# Minibinder replacements against a Haloferacales ArsR family regulator

The target was an ArsR family transcriptional regulator from Haloferacales, or possibly one domain of it.

Target sequence: MSNPTTAQSDIGESLGHTLKDPAQSGILSVLIREAGYELNPSRICKQAGLDLETFYENIDELEESGLVQYTYIVGNGPVYEVDRSNLSSAIEALA

Starting minibinder: SPLEDYEKALRLMKIIEKVIDKIGTPENAALFVALMDNAMKDVTLPEHRKELEKIKKRLKKKLQ

Predicted structure:
Amino acid sequence: MSNPTTAQSDIGESLGHTLKDPAQSGILSVLIREAGYELNPSRICKQAGLDLETFYENIDELEESGLVQYTYIVGNGPVYEVDRSNLSSAIEALA
Amino acid sequence: SPLEDYEKALRLMKIIEKVIDKIGTPENAALFVALMDNAMKDVTLPEHRKELEKIKKRLKKKLQ
């Protein structure tokens, strides 16, 4: 009944989709490149060359895939980061 | 162990190369570069990192 390869296959498909979507590629590349900084939506958009509308249209999919996560900072809103373990798993699943 | 970290990075770089060959474009090049940096993030020995940087440089040329 359970299918353990489905979860890994799903995140690989998610990374594959991200690679084909310019907005999601831009967001994810910024989150990987600027890891260690406090990356709120405004800062991500500045670095990725996106407007906030495009960011919000895309960020939920990245979060739901497990590639991206956030922590809410009161007074500053969400701060996003890549899940590096899940990213490595997603790369492996692309094979 | 440093050797295991290096071997994992090599495996991930080979997978990334195959994906670059299939769907790599200048438009998604920045993400592929980030994926390669992530693949080698835990590799600590300078000689291992030097070899991975050679692979990264070669793969970046494919994305031109």

All structures and effects on binding described here were computed, and none was tested experimentally.

## Helix 1 and the connecting loop

With R11K, the binder's predicted hold on the target loosened. R11, in binder helix 1, had formed a salt bridge with target E92, whereas lysine found no steady partner. The charge was the same, so arginine's longer reach and broader charged group probably mattered. The starting design remained the parent.

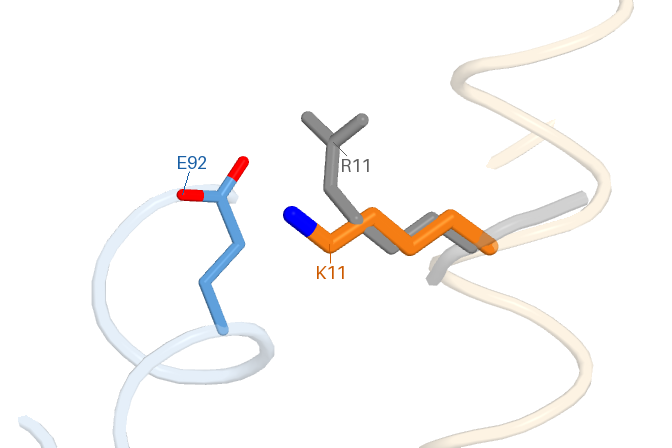
R11K near target E92, with the old side chain in gray, the new one in orange and target residues in blue. In every panel, a dashed line is a polar contact in that particular model; a bond that most other predictions lack is treated as absent in the text.

Applied to the parent, N28W strongly disfavored binding in the prediction. N28, in the binder's loop, had hydrogen-bonded to the backbone of target L19, and with tryptophan the binder could not be placed reliably. A bulky ring was probably a poor substitute for a small amide so close to the target's main chain.

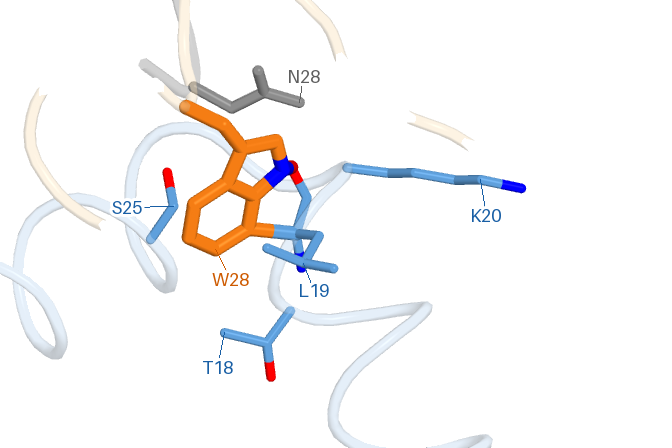
N28W with target T18, L19, K20 and S25.

## Helix 2 and its neighbors

With R11E+L35Q applied, predicted binding was greatly reduced. The replacements put a negative charge where R11 had paired with target E92, and a polar amide where L35, in helix 2, had lain against target L15, L87 and I91. No dependable complex emerged, and either charge repulsion or the loss of hydrophobic contact could have been responsible.

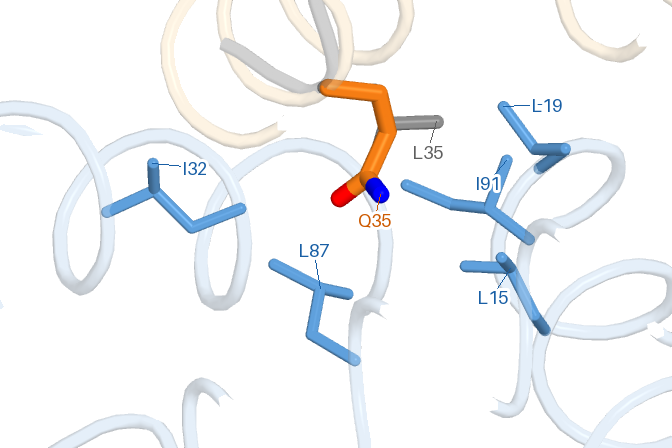
L35Q, laid onto the parent's pose, with target L15, L19, I32, L87 and I91.

Modeled binding after N28H+L31Y deteriorated sharply. In the parent, N28 bonded to the target backbone and L31, in helix 2, nestled among target L19, S25, L28 and S29. Two rings with polar groups may have been hard to fit there, but the variant's position on the target was too uncertain to tell.

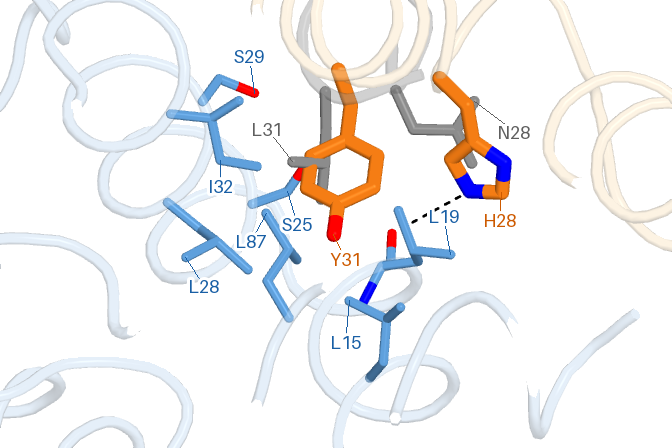
N28H+L31Y with target L15, L19, S25, L28, S29, I32 and L87.

When I16V+L31E was introduced into the parent, predicted binding declined steeply, and no credible docking remained. Valine shortened the helix 1 side chain that had touched target I91. Glutamate brought a charge to the site beside target L19 and L28, where shedding water would probably be costly, though the two effects were not separated.

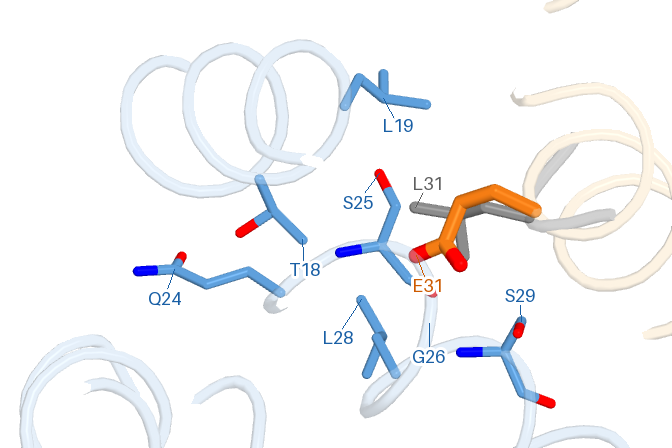
L31E, laid onto the parent's pose, with target T18, L19, Q24, S25, G26, L28 and S29.

With F32G+L35Q, the modeled hold on the target loosened greatly, leaving the binding geometry unresolved. Binder F32 had covered target L19, and L35 had met target L15, L87 and I91. The pair stripped hydrophobic surface from helix 2, and glycine may also have destabilized the helix.

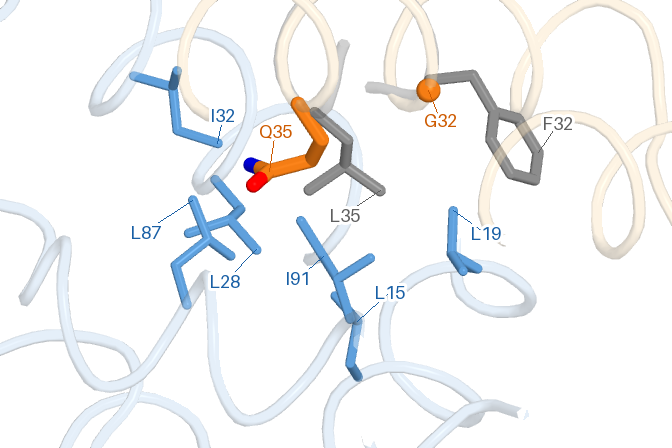
F32G+L35Q, laid onto the parent's pose, with target L15, L19, L28, I32, L87 and I91.

Applied to the parent, N38A was predicted to favor binding. N38, in helix 2, had hydrogen-bonded to target R84 and S88 and rested on L87, while alanine only grazed target I32. Helix 1 shifted its contacts: binder K18 and V19 reached target A95 and binder K22 bonded to the backbone of L94, while binder L12 left target I91 and E92. Alanine's preference for helices, or the room it freed, may have outweighed the lost bonds. This variant became the parent.

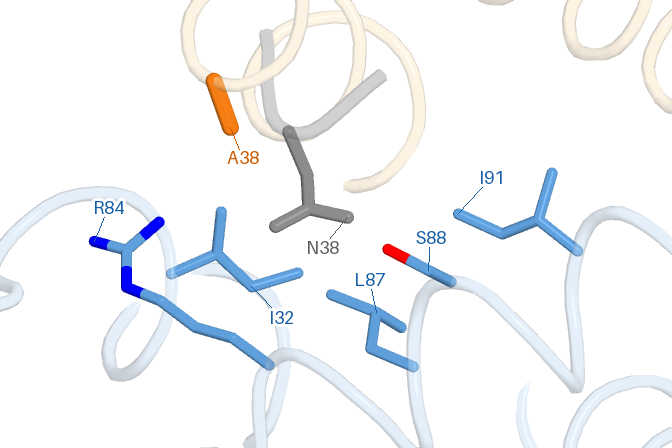
N38A with target I32, R84, L87, S88 and I91.

## Contacts along both helices

With K22Y+I23V applied, binding was presumably much reduced, and the model gave no trustworthy arrangement. At the end of helix 1, K22 had bonded to the backbone of target L94 and A95, and I23 had touched target G16, L19 and K20. Lysine suited the target chain's terminal oxygens, so its loss may have hurt, though the smaller valine could also have contributed.

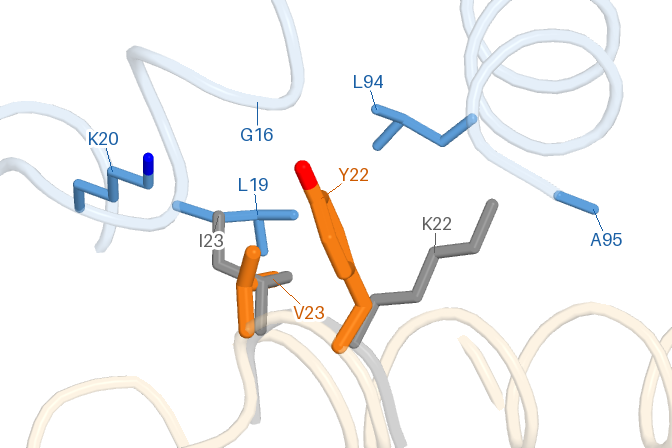
K22Y+I23V with target G16, L19, K20, L94 and A95.

Computed binding after F32I+L35F deteriorated markedly. Isoleucine kept the contact with target L19, and F35 added target L15 and L19 to the I32, L87 and I91 that leucine had touched. Binder K18 and K22, however, lost their contacts with target A95. The larger ring may have pushed the helices out of position, so that wider contact did not mean a better fit.

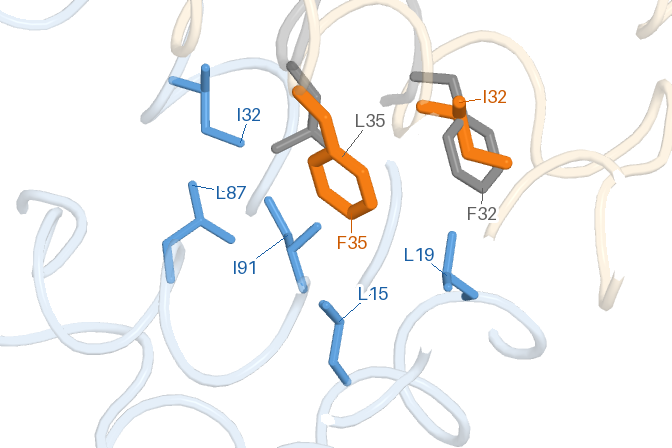
F32I+L35F with target L15, L19, I32, L87 and I91.

When A34L+A38V was introduced into the parent, predicted binding fell substantially. In helix 2, L34 extended alanine's contact with target I32 to S29 and R33, and V38 settled on target L87 and I91. Binder L12 regained target I91 and E92, while K18, V19 and K22 lost contacts at the target's C-terminus. Crowding by the larger side chains was possible, but the contacts did not clearly explain the loss.

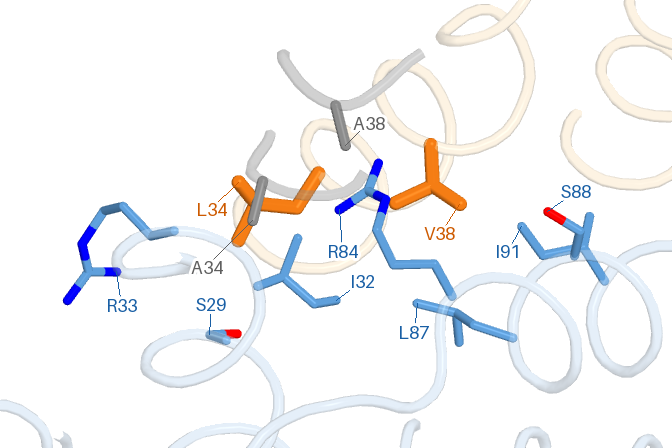
A34L+A38V with target S29, I32, R33, R84, L87, S88 and I91.

With M13F+F32L, the predicted hold weakened severely, and the binder had no well-defined position. M13, in helix 1, had made no steady contact with the target, and F32 had lain on target L19. The pair may have disturbed the binder's own packing, though the contacts offered no clear explanation.

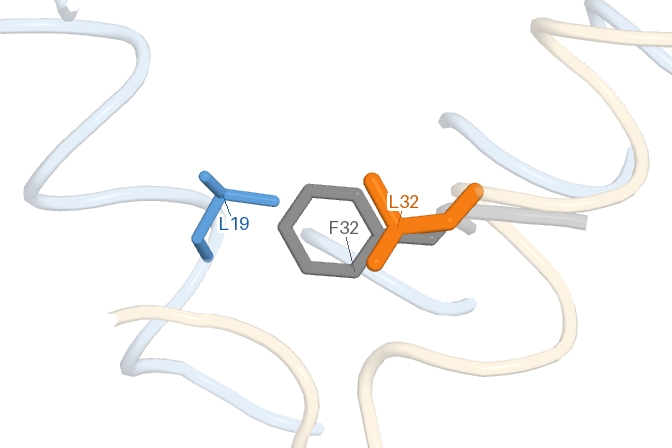
F32L beside target L19.

Applied to the parent, L12Q+A38V favored binding in the model. Binder L12 had lacked a steady partner, but glutamine hydrogen-bonded to target S88 and E92 and lay against I91. V38 traded alanine's faint contact with target I32 for L87 and I91. Glutamine plausibly suited this mixed polar and nonpolar patch, and valine's presence in both a gain and a loss suggested that its partner replacement mattered. Both replacements were carried forward.

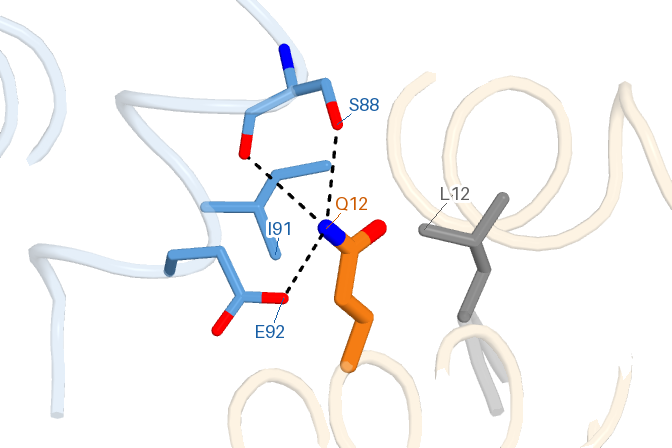
L12Q with target S88, I91 and E92.

## Around target L19

With F32V applied, binding was presumably maintained. Phenylalanine had rested on target L19, which valine only brushed. Binder I15 gained target I91 and E27 gained P22, while binder V19 lost L94. The ring therefore seemed dispensable in this parent, casting suspicion on the partner replacements in the earlier pairs involving position 32. The parent was kept.

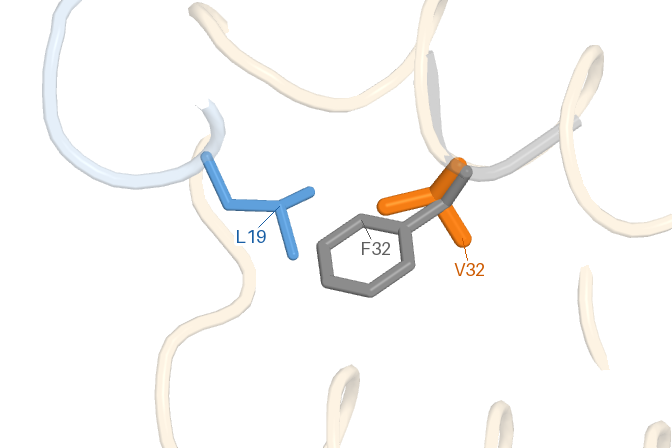
F32V beside target L19.

Predicted binding after L31F remained comparable. Leucine had touched target L19, S25, L28 and S29. Phenylalanine kept L19 and L28, reached target L15, I32, L87 and I91, and made a backbone hydrogen bond with S29. Binder R11 lost its salt bridge with target E92, and Q12 its bonds to S88, perhaps offsetting the added hydrophobic contact. The replacement was not carried forward.

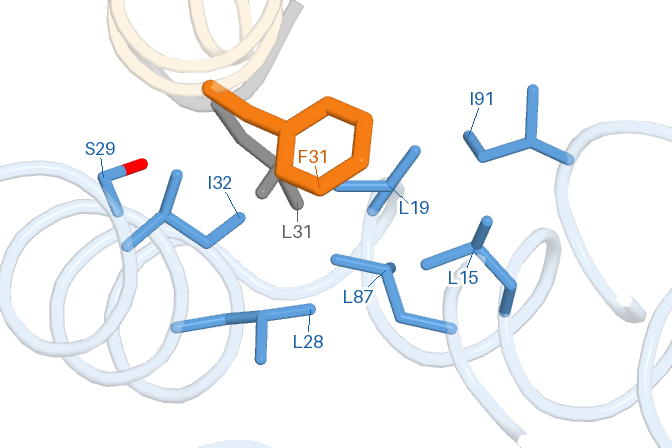
L31F with target L15, L19, L28, S29, I32, L87 and I91.

When N28V+L35Y was introduced into the parent, modeled binding declined sharply. V28 still touched target L19, but its side chain could not replace asparagine's bond to the backbone. Y35 kept target I91, lost L15 and L19, and gained L87 and a hydrogen bond to S88, while binder I16 lost target I91. The missing loop bond, tyrosine's bulk or both probably outweighed the new contacts.

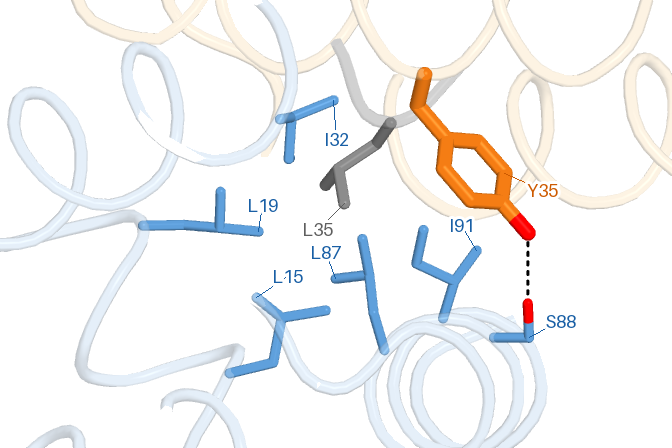
L35Y with target L15, L19, I32, L87, S88 and I91.

## The rim of the interface

With V19Q+V38A, the binder's predicted hold tightened. Q19, in helix 1, lay against target L94 as valine had. A38 gave up valine's packing on target L87 and I91 for light contact with I32, R84 and L87, while binder E27 gained target P22 and A34 gained S29. Both new residues favor helices more than valine does, which may have helped, although neither was tested alone here. This variant became the parent.

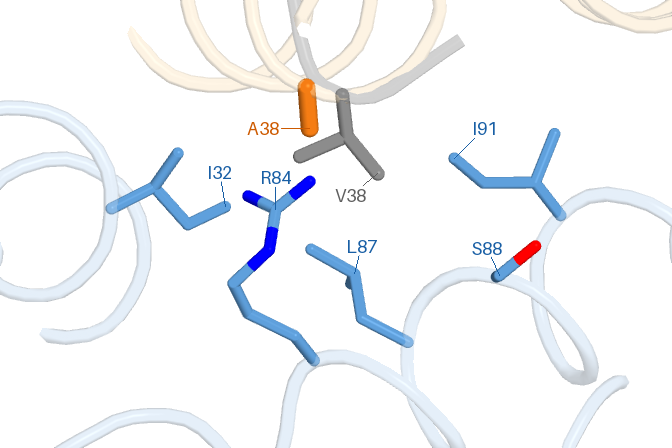
V38A with target I32, R84, L87, S88 and I91.

Applied to the parent, I23T was binding-neutral in the prediction. Isoleucine had touched target L19 and K20, while threonine made only glancing contact with L19. Binder Q19 now reached target L19 and may have compensated. Position 23 thus appeared to tolerate a smaller, more polar residue, but the parent was retained.

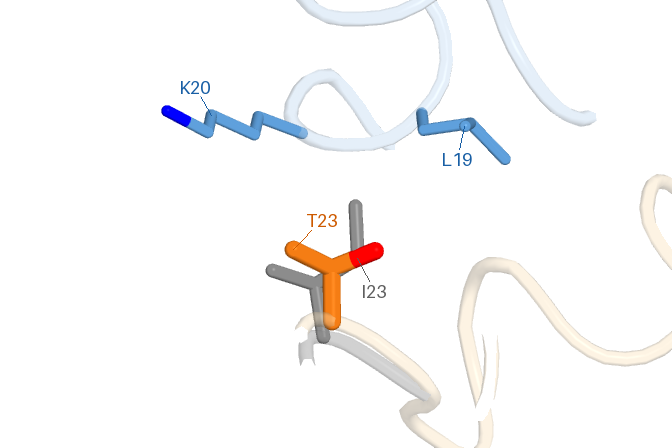
I23T with target L19 and K20.

With A30P+V33I applied, predicted binding was maintained. Proline skimmed target S29 as alanine had, and binder position 33 still had no steady partner. Binder E27 lost target P22, and N28 lost its packing on L19. Proline was probably tolerated because it sat near the start of helix 2, where it disrupts little backbone bonding. Neither replacement was kept.

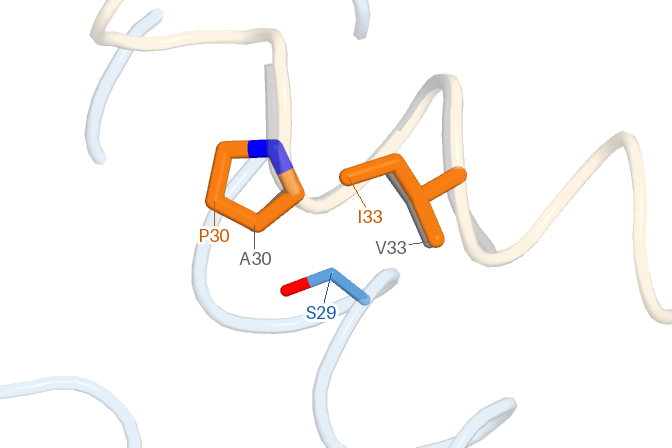
A30P+V33I near target S29.

Computed binding after K8H+L35H deteriorated greatly. K8, in helix 1, had hydrogen-bonded to target S88, which histidine scarcely reached. H35 touched target L87 and I91 as leucine had, but placed a polar ring against them. Binder Q12 also lost its bond to S88, while N28 gained one to target S25. Either the weakened polar network or the poorer hydrophobic match could have explained the decline, and the parent was kept.

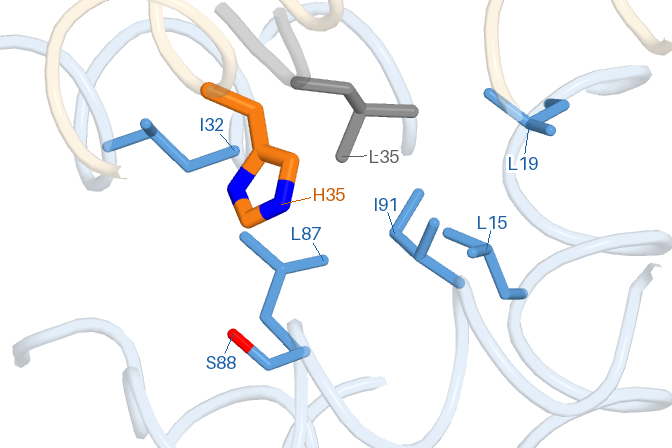
L35H with target L15, L19, I32, L87, S88 and I91.

## The whole interface

The best design carried L12Q+V19Q+N38A. It was predicted to bind far better than the starting design, and its interface was modeled with confidence.

Final minibinder: SPLEDYEKALRQMKIIEKQIDKIGTPENAALFVALMDAAMKDVTLPEHRKELEKIKKRLKKKLQ

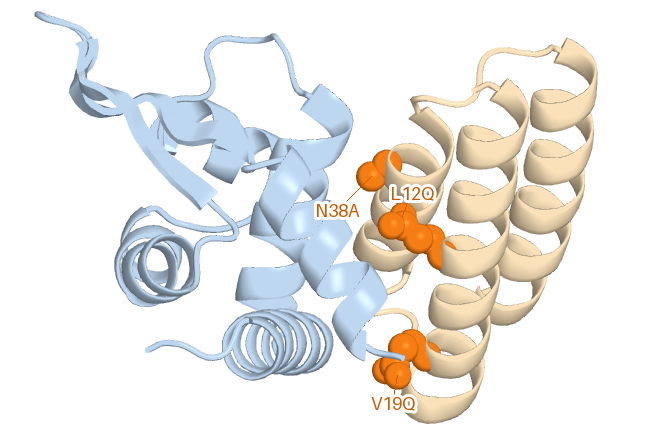
The final complex, with the target in pale blue, the binder in pale orange and side chains that differ from the start as orange spheres.

The predictions favored a hydrophobic center on helix 2. Binder L35 lay on target L87 and I91, and every variant that replaced it with a polar or aromatic residue fared far worse, although each carried a second replacement. Position 31, facing target L19 and L28, accepted leucine or phenylalanine, whereas pairs containing tyrosine or glutamate there did poorly. On helix 1, I15 and I16 added nonpolar contact along target I91 to A95.

Around this center, the models preferred polar side chains with suitable reach: arginine rather than lysine at binder position 11 for target E92, Q12 for S88 and E92, and K8 for S88. In the loop they favored N28, bonded to the backbone of target L19, over every alternative tried. Alanine was preferred to asparagine at position 38, and the best design paired it with Q19 against target L94. Binder positions 23, 30, 32 and 33 allowed some variation.

The changes to avoid, on these predictions, were bulk at binder position 28, charge or polarity in the hydrophobic center, and enlarging helix 2 side chains merely to add contacts, which never brought a gain by itself and often coincided with lost contacts on helix 1.